# Substitutions in a minibinder against a doubled CXXCH motif protein

The target was a bacterial doubled CXXCH motif domain-containing protein.

Target sequence: MSKLLIIFMLALTISAAPSPAQELEMMERVPTGLNPHDQIDDEGYILWNKCLICHPEVPSIKEAKSIADVKLRFEDDIKQGCFRCHPERMHPGGEWIGSTMFGKAGAPNHWIKPPEAIAKTIEKSLKAFDTIMPFEPKTGKIFCATCHNPHERGLLIGKAEKGADYEWRLRSGGGPICLYCHGK

Starting binder sequence: MKIIRIKPDLEELLRRIRKLVKDEGYKITFVFEMNSFKTGKVDLILIGFRKKNGDNAVIEVSN

The predicted pose of the binder on its target:
């Protein structure tokens, strides 16, 4: 056999390998920008890989009893995890840190640990409405997930599920969330 | 679930994706980029993968 025939046959086998450009083209057909809060698919299966958007490790849903039992990204300042996707903005009814609804100099600071009298009102409200309000584990401070449920309905069964399908995912079941702290 | 954590390196990232997709039967289900609040630059990338049997995987790219 001539050397030209051998070289020709080798060139045919080498030319079959996919290129990096072909691999990138296949990847470009994958949807991006999926909602991180859609954690259960249309067939009811948990999308475990989405947990890692907010948690550095997948929490045990069976064994975790409170927010103190799970790790969150940015544990030194948990609100920064939310702010990466949700830029700070004015809240109707005031009063997250940096809200302009009541003016910057006089804006209520809700980025605090509730005072004891308010904590007692919260305890009464959570019992009356059979729900939860998690606080930052290390500081006891209010943060975004105290009022907003970031998990989809069906992920955390029981008291922790409230708010998952409500407007703005607020944990209140029939009253303004503000009253859980401020009373009737 | 399989979690692969790598530093930013395009060649290594493509190698890992190719191994999961071609050799292990995964499909990419999402690509999620997060920007640092303070710098505005991307500092975390998550690529989600799933097999037909429901197994999940993730590649996490961060400094």

All structures and effects on binding described here came from a prediction model, not from experiments.

## Candidate 1: T29I and G54R

Binder Thr29, on strand 2, grazed target Pro31 and Asn49, while Gly54, on binder strand 4, had no lasting contact. Together, T29I and G54R were predicted to strengthen binding, and this candidate became the reference, the design on which further substitutions were made and judged.

Ile29 only brushed target Leu47 and Asn49, but Arg54 formed a salt bridge with target Glu43 and lay against Tyr45. These gains may have outweighed losses elsewhere, including binder Asn56's hydrogen bonds to the target backbone, although neither substitution was tried alone.

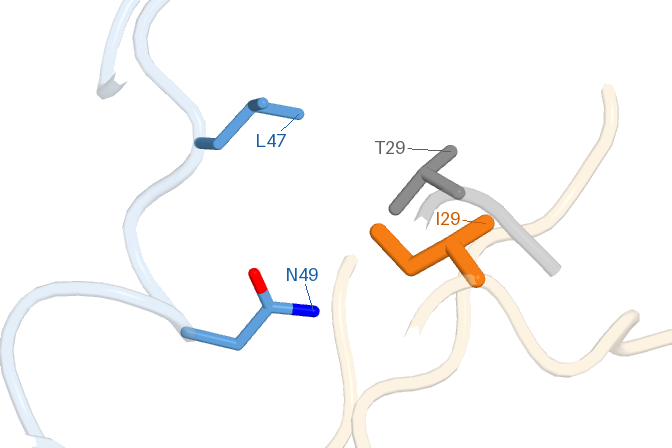
T29I beside target Leu47 and Asn49, with the old side chain gray, the new one orange and target residues blue. Each close-up shows one of several predicted models, with close polar atoms joined by dashes; the description keeps to bonds found in a majority of the models.

## Candidate 2: I17V and D43W

I17V shortened a helix residue with no persistent target contact in the reference, and D43W replaced a strand 3 aspartate paired with target Arg84. Predicted binding was greatly reduced, so both were dropped.

The model could not place this binder reliably. Trading a salt bridge for a bulky, uncharged ring was a plausible cause, but a contribution from I17V could not be excluded.

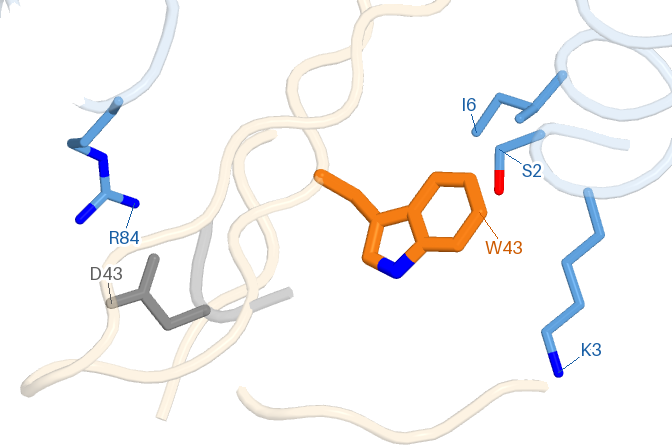
D43W laid onto the reference pose, with target Ser2, Lys3, Ile6 and Arg84.

## Candidate 3: S36Y

S36Y enlarged a binder loop residue that lightly touched target Arg84. The substitution was computed to be unfavorable and was not kept.

Tyr36 made only glancing contact with target Phe74 and Arg84. The binder shifted, and its Asn56 gained a hydrogen bond to the backbone of target Ile46. These contacts did not readily explain the decline.

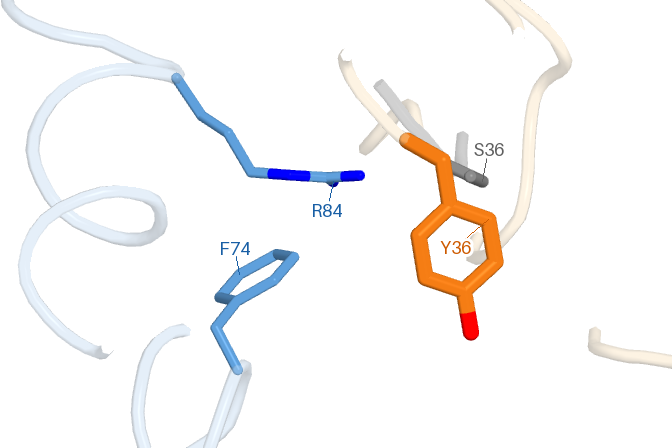
S36Y near target Phe74 and Arg84.

## Candidate 4: F30L

Phe30, on binder strand 2, rested against target Asn49 and Lys50. With F30L, the design was much less likely to bind, by the model, and the reference stood.

Leu30 contacted target Leu34 and Asn49 in a shifted pose. Binder Phe32 regained a contact with target Cys85, while binder Arg50 lost one with target Leu47. Since leucine is also hydrophobic, the size and flat shape of the ring probably mattered.

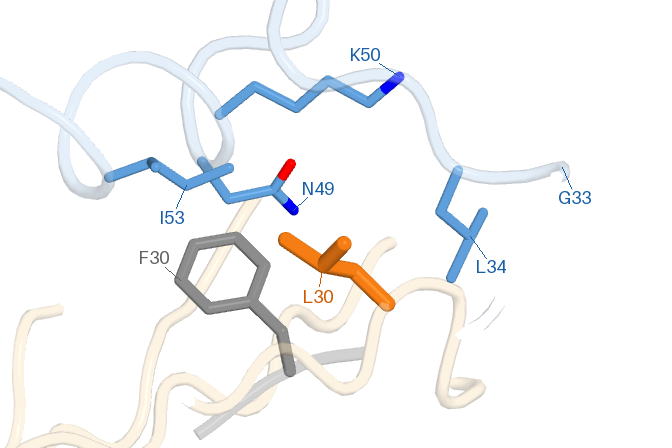
F30L among target Leu34, Asn49, Lys50 and Ile53.

## Candidate 5: I47M and E60K

I47M altered a strand 3 residue without a steady target partner, while E60K reversed the charge of a strand 4 glutamate that formed a salt bridge with target Arg73. The pair was predicted to weaken binding sharply and was discarded.

No dependable arrangement of the complex emerged. Lys60 may have turned attraction to target Arg73 into repulsion, though its effect could not be separated from that of Met47.

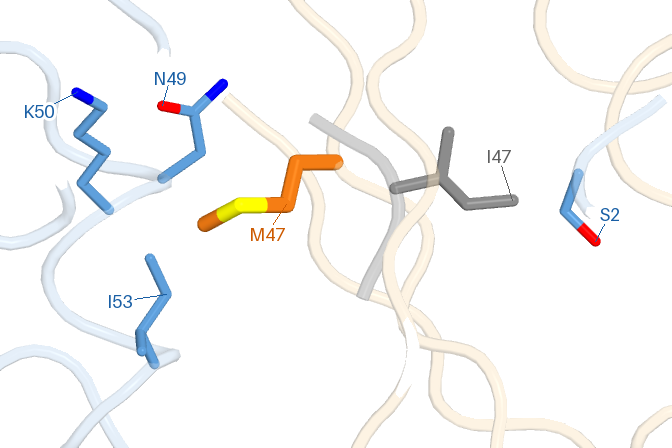
I47M superimposed on the reference pose, with target Ser2, Asn49, Lys50 and Ile53.

## Candidate 6: I29V and F30I

I29V and F30I changed neighbors on strand 2, where Ile29 skimmed target Leu47 and Asn49, and Phe30 leaned on target Asn49 and Lys50. The combination was computed to be highly unfavorable, leaving the reference as it was.

The binder's placement was too uncertain to assign new contacts. Loss of the ring was a likely cause, given F30L, but Val29 might also have contributed.

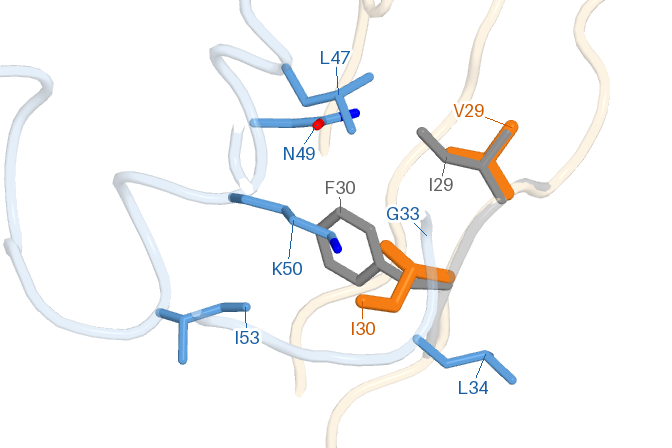
F30I and I29V laid onto the reference pose, with target Leu34, Leu47, Asn49, Lys50 and Ile53.

## Candidate 7: L14K and N56Q

L14K put a charge at a helix position with no stable target contact. N56Q lengthened a strand 4 residue that touched and hydrogen-bonded to target Asn49. Predicted binding was improved, and both substitutions entered the reference.

In a shifted pose, Gln56 hydrogen-bonded to the backbone of target Ile46, Trp48 and Asn49 and nestled against Leu47, Trp48 and Asn49. Binder Lys14 merely grazed target Met26. Glutamine's extra methylene may have helped its amide reach the target backbone, although the paired change left the credit unassigned.

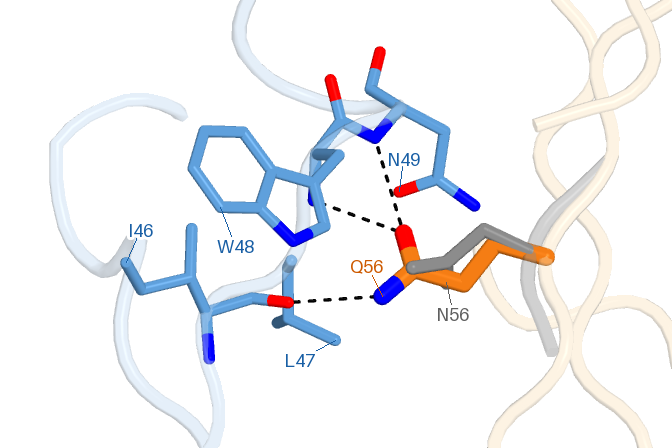
N56Q with target Ile46, Leu47, Trp48 and Asn49, the old binder laid onto the new pose.

## Candidate 8: E60W

E60W replaced the strand 4 glutamate that paired with target Arg73. It was predicted to weaken binding, so Glu60 stayed.

Trp60 lay against target Pro56 and Arg73, but the salt bridge was gone, the binder moved, and its Arg5 lost a hydrogen bond to the backbone of target Pro56. Together with the candidate containing E60K, this suggested that a negative charge suited the position better than bulk or a positive charge.

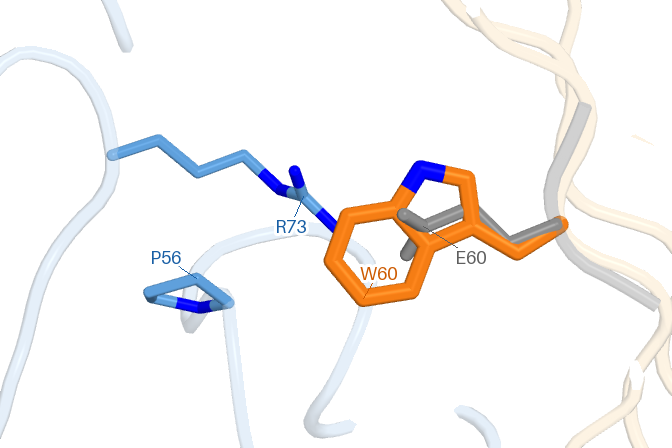
E60W beside target Pro56 and Arg73.

## Candidate 9: F37L

Phe37, in a binder loop, sat against target Phe83. F37L made the design more likely to bind, by the model, and was carried into the reference.

Leu37 fitted against target Gln80, Phe83 and Arg84 and made a backbone hydrogen bond to Gln80. The pose shifted, and binder Met34 lost contact with target Ile53. The smaller hydrophobic side chain probably let the loop settle more closely against this target helix.

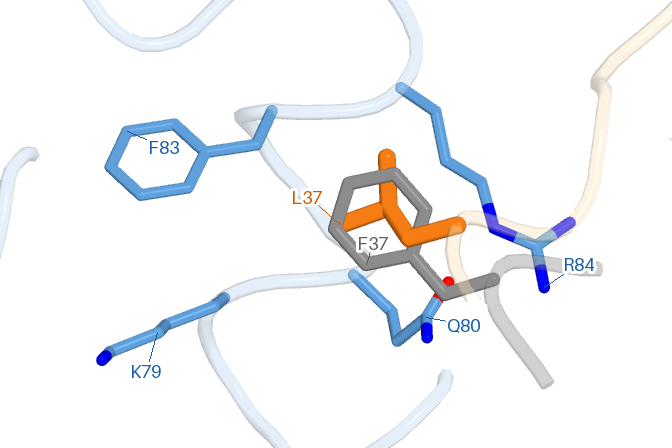
F37L beside target Lys79, Gln80, Phe83 and Arg84.

## Candidate 10: F30V

In the updated reference, binder Phe30 contacted target Leu34, Asn49, Lys50 and Ile53. F30V greatly reduced predicted binding and was set aside.

Val30 only brushed target Val30, Asn49 and Lys50. Backbone hydrogen bonds also disappeared between binder Leu37 and target Gln80, and between binder Phe49 and target Asn49. Valine seemed too small to fill the ring's place, with consequences across the interface.

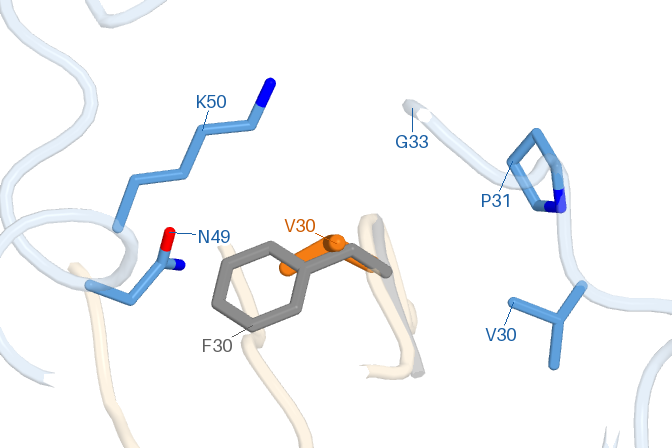
F30V with target Val30, Asn49 and Lys50, the old binder overlaid on the new pose.

## Candidate 11: K14E and L37P

K14E reversed a charge on the helix that had no consistent target partner. L37P replaced the loop leucine that engaged target Gln80, Phe83 and Arg84. The model rated this candidate far less likely to bind, and neither substitution was retained.

Neither new residue held a target contact, and the binder shifted. Proline restricts the backbone and lacks an amide hydrogen, so it may have disrupted the loop's fit and its hydrogen bond to target Gln80. The effect of Glu14 was not isolated.

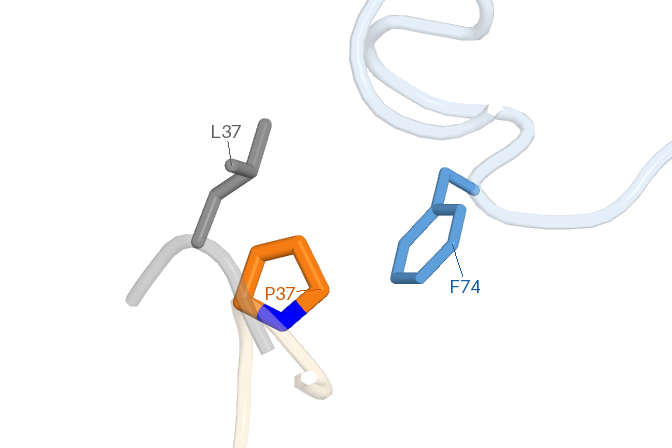
L37P with target Phe74, the old binder laid onto the new pose.

## Candidate 12: V31S and K38L

Val31, on binder strand 2, lightly touched target Val30, Pro31, Thr32 and Leu34, while the binder's loop residue Lys38 skimmed target Asp77 and Gln80. Combining V31S and K38L was computed to be unfavorable, and the reference was kept.

Ser31 retained faint contact with target Val30 and Pro31, whereas Leu38 had no steady partner. In the shifted pose, binder Leu37 lost its hydrogen bond to target Gln80. Either original residue may have helped position the binder despite its light contacts.

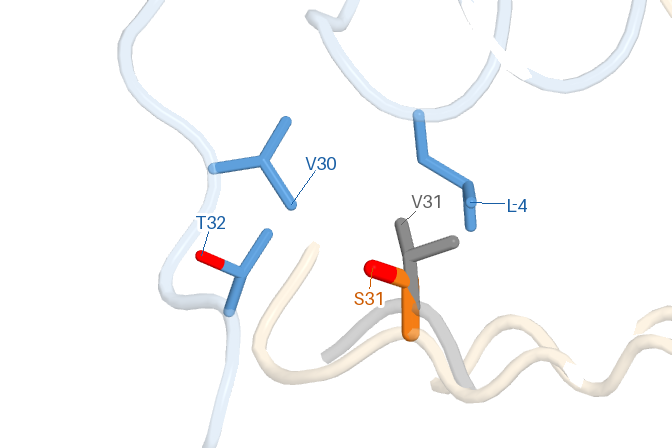
V31S with target Leu4, Val30 and Thr32, the old binder superimposed on the new pose.

## Candidate 13: R54K

R54K exchanged positive side chains on strand 4, where Arg54 formed salt bridges with target Asp41 and Glu43 and lay against Tyr45. Predicted binding was essentially unchanged, and the reference kept arginine.

Lys54 preserved the interactions with target Glu43 and Tyr45 but not Asp41, while binder Met34 regained contact with target Ile53. A long, positively charged side chain of either kind appeared to suit this acidic loop.

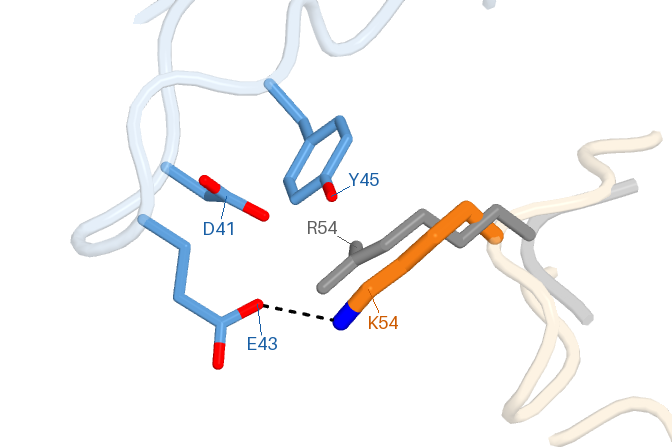
R54K beside target Asp41, Glu43 and Tyr45.

## Candidate 14: A57N

A57N enlarged a strand 4 alanine whose backbone hydrogen-bonded to target Asn49. It was predicted to weaken binding severely and was not adopted.

The model found no trustworthy placement, so contacts could not explain the result. Asparagine could in principle make the same backbone bond, but its larger, polar side chain may have disturbed the strand or its surroundings.

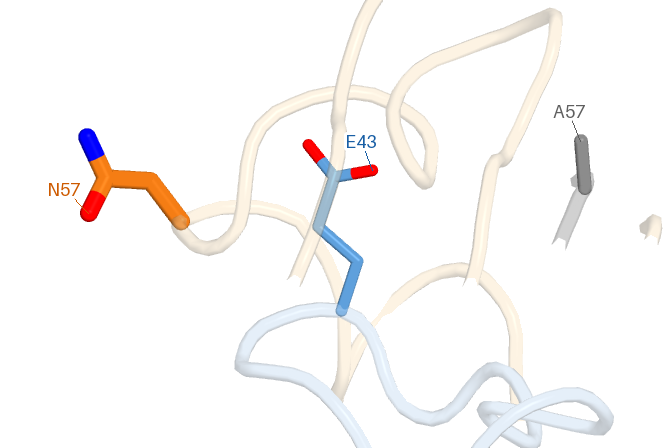
A57N laid onto the reference pose, with target Glu43.

## Candidate 15: F30R

F30R introduced a positive charge where the binder's ring met target Leu34, Asn49, Lys50 and Ile53. The substitution was computed to be strongly unfavorable, and Phe30 remained.

Of those partners, Arg30 kept only Lys50, bringing like charges together. The backbone hydrogen bonds from binder Leu37 and Phe49 to the target were lost, as with F30V. Repulsion probably added to the cost of removing the ring.

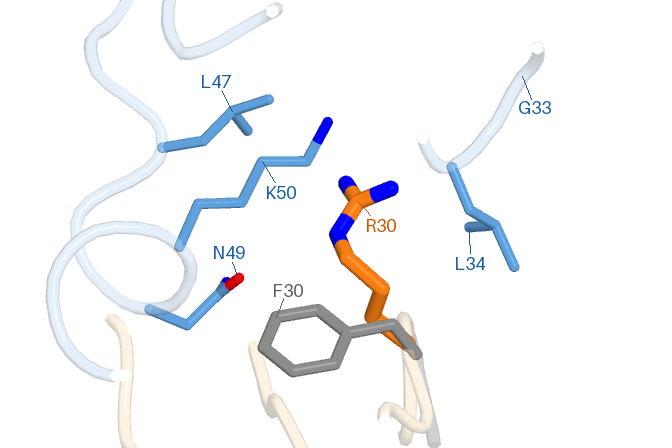
F30R with target Leu34, Leu47, Asn49 and Lys50, the old binder laid onto the new pose.

## The resulting design

Candidate 9 was the best overall, carrying L14K, T29I, F37L, G54R and N56Q. Its predicted binding was greatly improved over the start, and its interface was modelled with confidence.

Final binder sequence: MKIIRIKPDLEELKRRIRKLVKDEGYKIIFVFEMNSLKTGKVDLILIGFRKKNRDQAVIEVSN

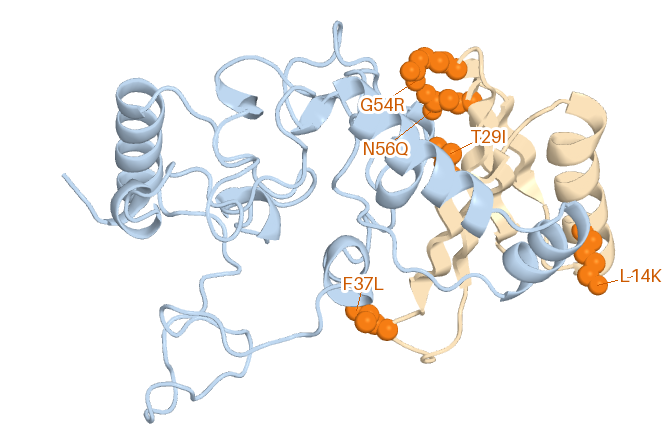
The whole final complex, with the target pale blue, the binder pale orange and side chains that differ from the start as orange spheres.

## What this target wants from a binder

The predictions favored phenylalanine at binder position 30, against target Leu34, Asn49, Lys50 and Ile53. At position 37 they preferred the smaller leucine, beside target Gln80, Phe83 and Arg84. Glutamine at 56, adopted alongside another substitution, reached the target backbone around Trp48, while binder Phe49 and Ala57 made backbone hydrogen bonds to target Asn49. Other hydrophobic contacts, including those of binder Phe32, Leu46 and Val58, went untested.

Complementary charges also appeared to be favored: arginine or lysine at 54 facing target Glu43, glutamate at 60 facing target Arg73 and, less certainly, aspartate at 43 facing target Arg84.

The predictions argued against smaller aliphatic or positive residues at binder position 30, tyrosine at 36, asparagine at 57 and loss of the acid at 60. Proline at 37, tryptophan at 43 and the combination of Ser31 with Leu38 also looked worth avoiding, though that evidence came only from paired substitutions.